# Mutating a nanobody against a DUF721 protein

The target is a DUF721 domain-containing protein from Bacteroidia: MRRSNTQNLGQLLKDFVRDQRIDGKMKELEVVGHCQEMLGQTMGRYLRHISVKDGVLYLDLESSVVRSELMMLREELRARLNEKMGEEVIRKVVLR

Our starting nanobody, numbered sequentially along its chain, is: QVQLVESGGGLVQAGGSLRLSCVVSGSVPSTYAVGWYRQAPGKQRELVAAIISDGSTYYVDSVKGRFTISKDNAKKTVYLQMNSLKPEDTADYFCNLVQVGDSVTSVWGQGTQVTVSS

Computed backbone of the complex, before any changes:
């Protein structure tokens, strides 16, 4: 279902995934969307790949400077993402 | 690894048309969506159009009737046909793929600039 002002690709795919009864991936789709929103404008161009598997968030970075900066913020990112989810979805953040 | 390459941007006068292409390389599972986002200077990136693996589509209200998203599975390419372009359509346009396989993965292309002059 469409939210009031904005849509993202993960939300549209989440609606499709729900219809297909592949429920185990719904939280992962949602958290990927939140991650892109939180990092999007300033760091987003360096984050071409974001993956979630088994509670682990993988971020593929094209800049060593951005990687070093984000390395220092991994726990803050994890905490903020889980706060947006309302539960502990992400247990670890891995920079690759 | 899945990669996306956009093309087709450029300078066009208001009322004109452009077609953007997003070429997908790599293996993609059967559950996915591809969308076009745009980002104008000083604004946040916004989803403009999307196509789901089953062929269903989405458009933001501001482009309905003017833009058409489609895919060519054989060429692994997603297109955004942009007609009746307006100066407010000026933005950097980005292709995004979200897929559900062993992991949930989001992949972005580099972007292609569209400039619509009045």
């Amino acid at each position: 279902m469409r939210r009031s002002n904005t849509q993202n690709l993960g939300q549209l795919l989440k609606d499709f995934v729900r219809d297909q009864r592949i429920d185990g991936k719904m939280k992962e789709l949602e958290v990927v969307g939140h991650c892109q929103e939180m990092l999007g404008q300033t760091m987003g161009r360096y984050l071409r790949h974001i993956s979630v598997k088994d509670g682990v968030l993988y971020l593929d970075l094209e800049s060593s400077v951005v990687r070093s900066e984000l390395m220092m913020l991994r726990e803050e990112l994890r905490a903020r993402l889980n706060e947006k989810m309302g539960e502990e979805v992400i247990r670890k953040v891995v920079l690759r | 690894q899945v990669q996306l390459v956009e093309s087709g941007g450029g300078l066009v006068q208001a009322g004109g048309s452009l077609r953007l292409s997003c070429v997908v390389s790599g293996s993609v599972p059967s559950t996915y969506a591809v969308g076009w986002y745009r980002q104008a200077p000083g604004k946040q990136r916004e989803l403009v159009a999307a196509i789901i693996s089953d062929g269903s589509t989405y458009y933001v209200d501001s482009v309905k009737g003017r833009f058409t998203i489609s895919k060519d599975n054989a060429k692994k390419t997603v297109y955004l046909q942009m007609n009746s372009l307006k100066p407010e359509d000026t933005a950097d346009y980005f292709c995004n793929l979200v897929q559900v396989g062993d992991s949930v993965t989001s992949v972005w292309g580099q972007g292609t600039q569209v400039t619509v002059s009045s």

All structures and binding effects here are predicted by a model, not measured at the bench.

## 1. V98E and S103Q

We begin in the binder's CDR3, where V98 rests against target L9 and L13, and S103 against target K53. The calculation strongly disfavors this mutant. It finds no reliable pose, perhaps because glutamate puts a charge against leucines. The starting sequence remains our working design.

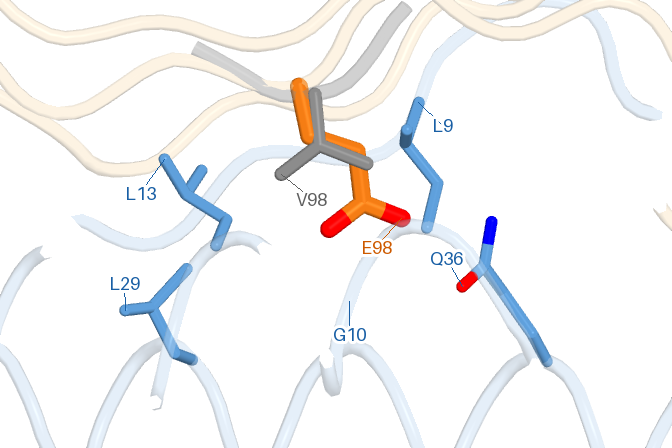
V98E near target L9, L13 and L29, with the old side chain gray, the new one orange and the target blue. In every panel, a dashed line is a polar contact in that particular model; the text follows the consensus of the predictions, so the two can differ.

## 2. V34T, V98L, S103P and S106L

Alongside positions 98 and 103, we change V34, which grazes target L9, and S106, which hydrogen-bonds to target Q36 and pairs backbones with target I50. The modelled interaction gets much weaker, with no convincing placement. Proline may distort CDR3, but four simultaneous mutations leave the cause open.

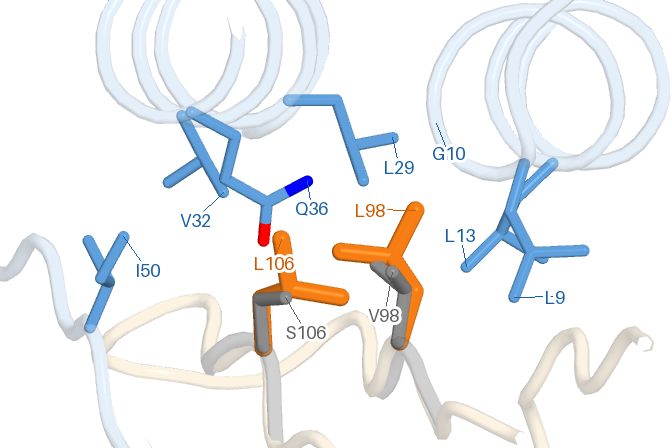
V98L and S106L, overlaid on the earlier pose, near target L9, L13, V32 and Q36.

## 3. G35D and N96Y

Both binder positions face target L9: G35 brushes it, and N96 leans on it. This pair is heavily disfavored by the calculation, and docking becomes uncertain. Added charge and bulk may leave that leucine too little room.

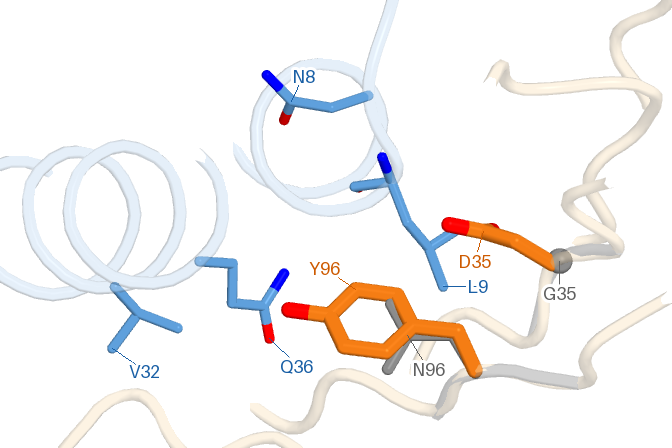
N96Y and G35D, overlaid on the earlier pose, near target N8 and L9.

## 4. P29S and V34T

In CDR1, P29 has no lasting target contact, and V34 only skims target L9. The modelled interaction is essentially unchanged, as are those contacts. These peripheral positions seem to tolerate the substitutions, but we keep the working design.

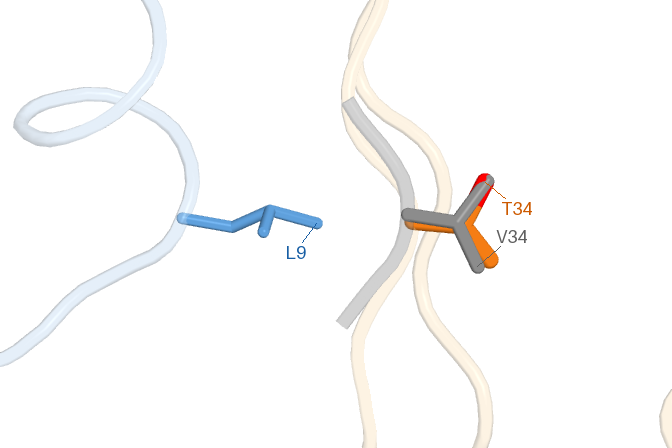
V34T beside target L9.

## 5. V104K and S106W

Binder V104 nestles against target K25, E28 and L29. Its backbone pairs with target V52, as that of S106 does with target I50. The modelled interaction weakens sharply, leaving no dependable pose. A long charged chain and a large ring may crowd this pairing of strands.

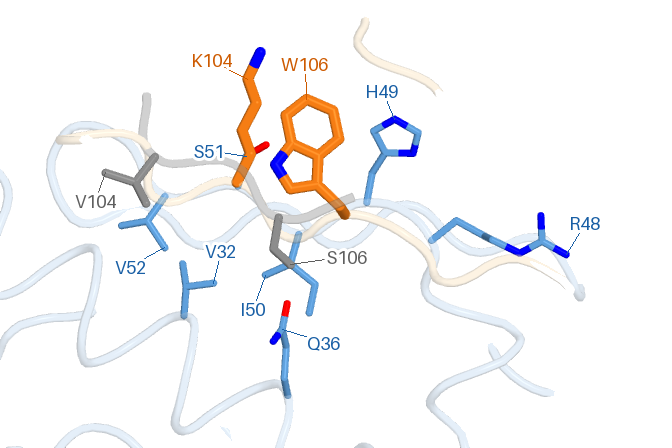
V104K and S106W, overlaid on the earlier pose, near target V32, Q36, I50 and V52.

## 6. A33R and V104K

Now the same replacement of V104 accompanies a mutation of binder A33, which sits against target L9 and L13. The calculation disfavors this by a wide margin and cannot settle on a complex. Both mutations bring positive charge to leucine contacts, so either could be responsible.

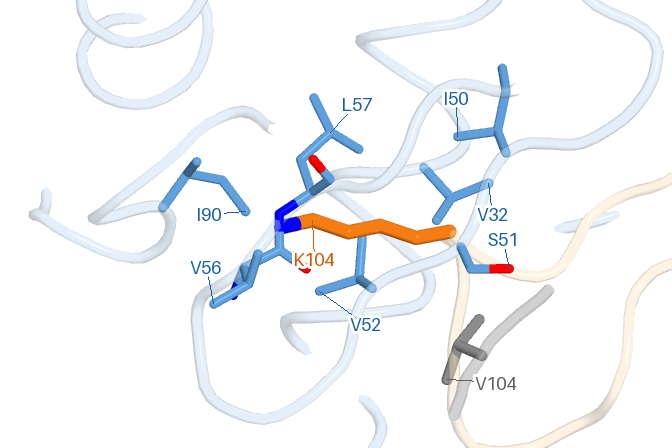
V104K, overlaid on the earlier pose, near target V32, I50 and V52.

## 7. V34G, G35F, N96L and G101Q

Binder V34 and G35 graze target L9, N96 rests on it, and G101 makes a backbone hydrogen bond to target K25. The modelled interaction becomes far weaker.

The new F35 does reach target L9 and L13, but binder A33 loses both, and binder Y37 loses its hydrogen bond to the L9 backbone. G34 and L96 make no sustained contact, and Q101 only brushes K25. The ring may be displacing its neighbors, even as binder T31 and A33 find target Q20 and F16.

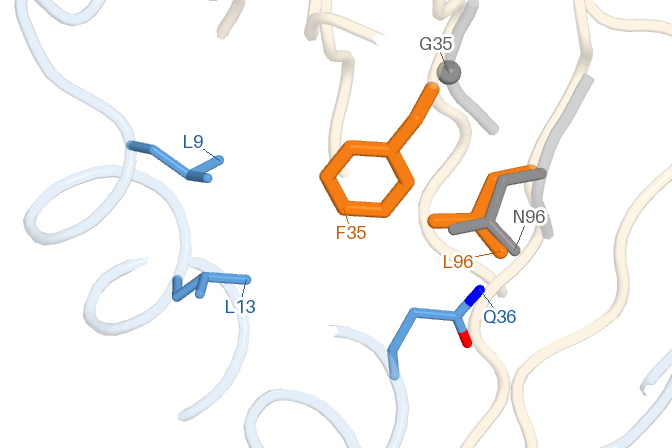
G35F and N96L near target L9, L13 and Q36.

## 8. Y58E and V107P

Y58, in CDR2, covers target Q7 and L12, while binder V107 touches target H49. The mutant is strongly disfavored by the calculation, without a trustworthy pose. Proline lacks a backbone NH and could disturb the paired CDR3 strand, though glutamate beside L12 may also cost something.

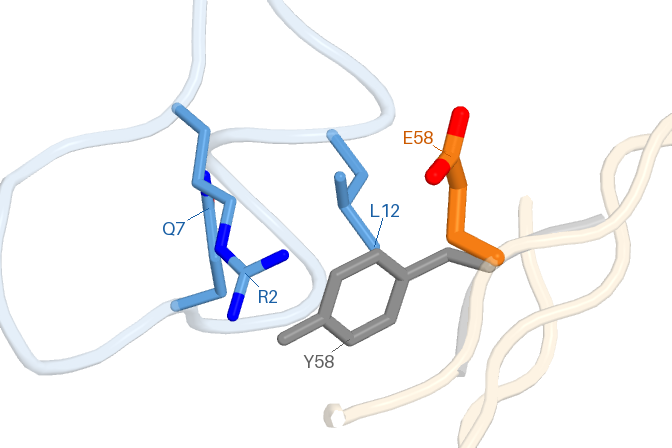
Y58E, overlaid on the earlier pose, near target R2, Q7 and L12.

## 9. S53M, V100Y, S103L and V104M

Binder S53 skims target F16, and V100 lies against target L13, K25 and L29. S103 meets target K53, and V104 target K25, E28 and L29. We get a much weaker modelled interaction and no clear placement. Every side chain grows, so crowding is plausible.

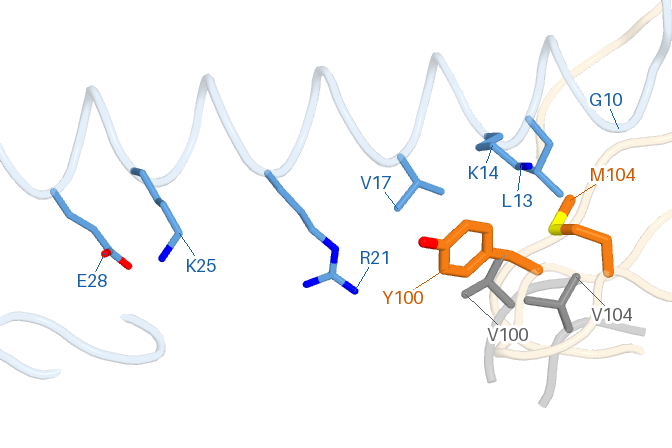
V104M and V100Y near target L13, K25 and E28.

## 10. Y32Q, Y58G, D102Q and V104Y

Here binder Y32 grazes target L13, Y58 covers target Q7 and L12, D102 bonds through its backbone to target K25, and V104 sits beside target L29. The calculation heavily disfavors the combination, and the pose is unresolved. Every mutant replacing V104 has fared badly, suggesting a snug site, though none changes it alone.

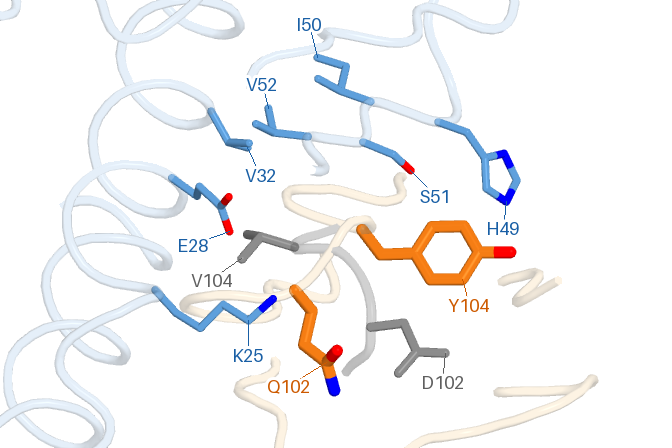
V104Y and D102Q, overlaid on the earlier pose, near target K25, E28 and V52.

## 11. Y32W and D102P

We return to binder Y32, at the edge of target L13, and D102, with its backbone bond to target K25. The modelled interaction gets weaker. Yet W32 still grazes L13 and P102 keeps the bond, so the contacts do not explain the decline.

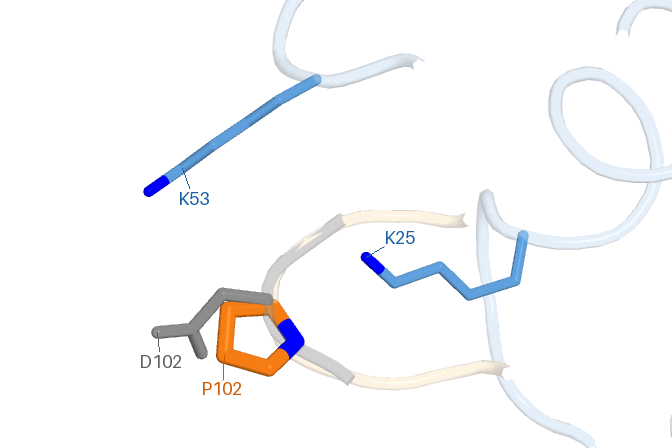
D102P near target K25 and K53.

## 12. T31N and I52A

Binder T31 and I52 both lie against target F16, and I52 also reaches target L12. This mutant is favored by the calculation and becomes the working design.

A52 keeps F16 but releases L12, and N31 merely brushes target V17. Binder D54 eases off F16, and binder V98 off target L13. Lost contacts hardly explain a gain, though a smaller residue at 52 might let F16 settle more comfortably.

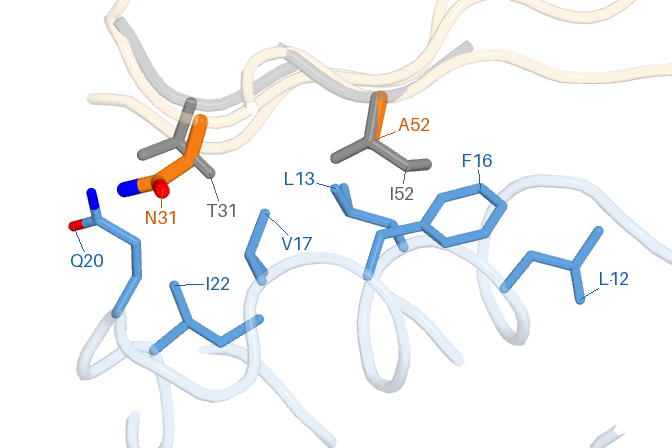
T31N and I52A near target L12, F16 and V17.

## 13. Y32F and N96S

In the new working design, Y32 still skims target L13 and N96 rests on target L9. The modelled interaction gets far weaker. The binder shifts, with F32 grazing target L73 and S96 hydrogen-bonding to target E69. N96 may help hold the original placement, since larger and smaller replacements both accompany steep losses.

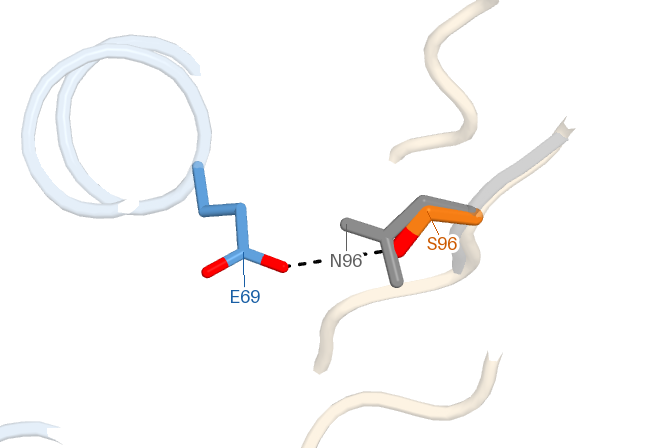
N96S near target E69, with the old binder overlaid on the new pose.

## 14. Y58P and S106Y

Binder Y58 now hydrogen-bonds to target Q7 and touches target L12 and F16, while S106 bonds to target Q36 and I50. The calculation strongly disfavors this mutant and offers no credible pose. Proline may disrupt the CDR2 strand, and tyrosine, like tryptophan, may be too large at 106.

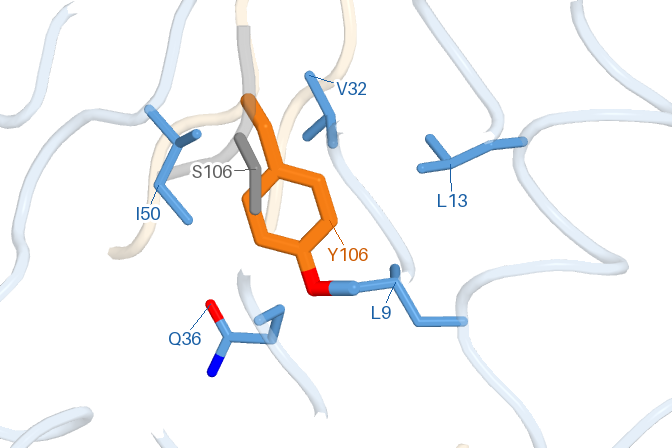
S106Y near target V32, Q36 and I50.

## 15. D54W and V107T

Binder D54 has only a glancing contact with target F16, and V107 leans on target H49. The mutant is disfavored by the calculation. W54 nevertheless settles against F16, T107 hydrogen-bonds to H49, and contacts return elsewhere, including binder V98 with target L13. These additions leave the loss unexplained.

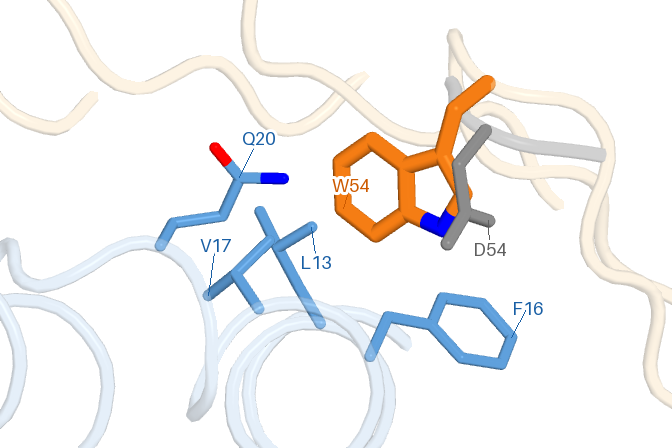
D54W near target F16, V17 and Q20.

## 16. G35W, Y58L, V98T and S106Q

Binder G35 and V98 face target L9, Y58 meets target Q7, L12 and F16, and S106 bonds to target Q36 and I50. The modelled interaction weakens greatly, with no reliable arrangement. Tryptophan at 35 is one suspect, as every side chain tried there comes with a large loss.

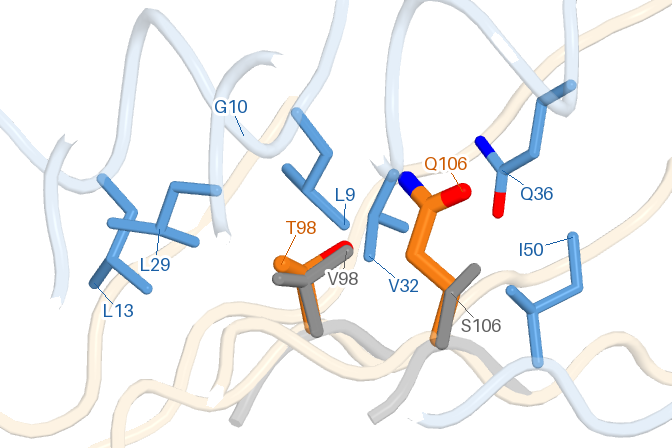
S106Q and V98T, overlaid on the earlier pose, near target L9, V32 and Q36.

## 17. D54N, S56L, Y58Q and S106L

Binder D54, S56 and Y58 surround target F16, with Y58 also meeting target Q7 and L12. S106 bonds to target Q36 and I50. The modelled interaction gets stronger, and we carry all four mutations forward.

N54 hydrogen-bonds to the F16 backbone and touches target V17, while L56 and Q58 lie against F16. L106 keeps its backbone pairing and trades the Q36 hydrogen bond for packing against target V32 and Q36. Better nonpolar cover may help, though we cannot divide the credit. S106L also appears in mutant 2, so its companions evidently matter.

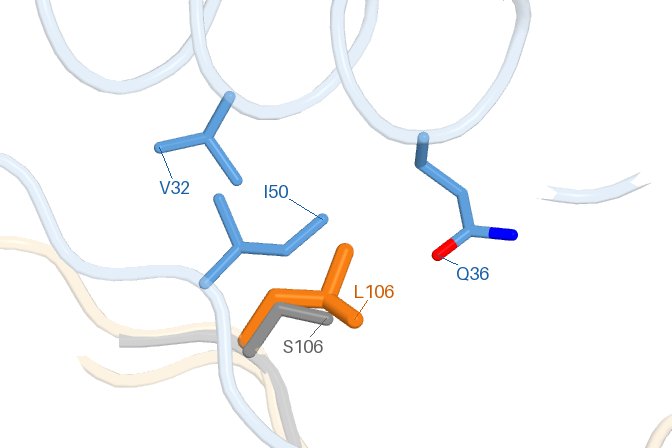
S106L near target V32, Q36 and I50.

## 18. A33I, V98L, Q99L and G101D

Binder A33 touches target L13, V98 touches target L9, Q99 has no lasting contact, and G101 skims target K25. The calculation favors this mutant, making it the working design.

The pose shifts. I33 spans target L13 and F16, L98 reaches target L29, and binder N31 gains target F16 and a hydrogen bond to target Q20. L99 stays out of contact, and D101 only brushes K25. The larger aliphatic side chains at 33 and 98 may fill the shifted interface better, although V98L was no guarantee in mutant 2.

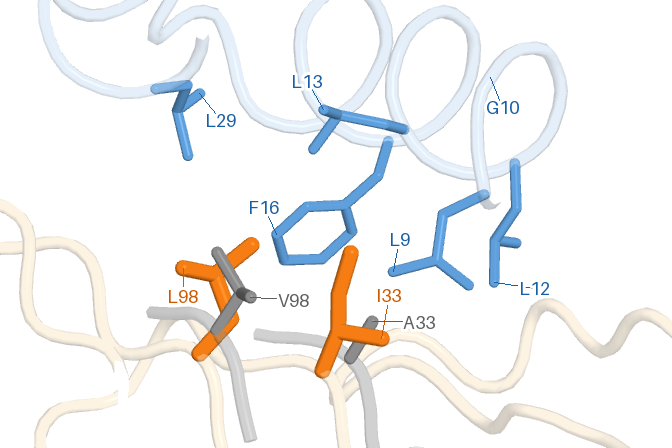
A33I and V98L near target L13, F16 and L29.

## What this target wants

Mutant 18 is the best overall, with a confidently predicted interface and a far stronger modelled interaction than at the start. It combines the mutations of mutants 12, 17 and 18: QVQLVESGGGLVQAGGSLRLSCVVSGSVPSNYIVGWYRQAPGKQRELVAAIASNGLTQYVDSVKGRFTISKDNAKKTVYLQMNSLKPEDTADYFCNLLLVDDSVTLVWGQGTQVTVSS

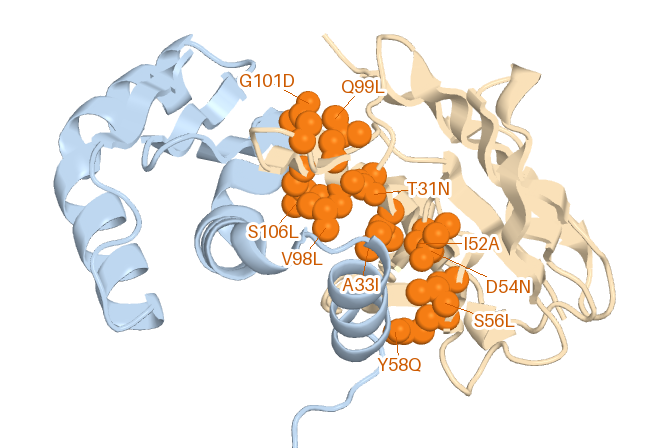
The final complex, with the target pale blue, the binder pale orange and side chains that differ from the start as orange spheres.

The predictions favor a binder that grips two surfaces. Along the target's strand, binder V104, L106 and W108 pair backbones with target V52, I50 and R48. Compact valine suits 104, and leucine at 106 covers target V32. Nearby, binder D102 forms a salt bridge with target K53, and binder Q1 hydrogen-bonds to target D60.

On the target's helices, the predictions favor aliphatic side chains: binder I33, a small A52 and L56 around target F16, L98 against target L29, and V100 against target I22 and K25. Neutral amides line the rim, with binder N31 and N54 bonding to target Q20, and binder Q58 to the backbone of target N8 and L12.

They argue for keeping binder G35, N96 and V104, and for avoiding charges against the target's leucines, aromatic rings at 104 or 106, and prolines in or beside the paired strand. Because the mutations always come in groups, each of these preferences remains an inference.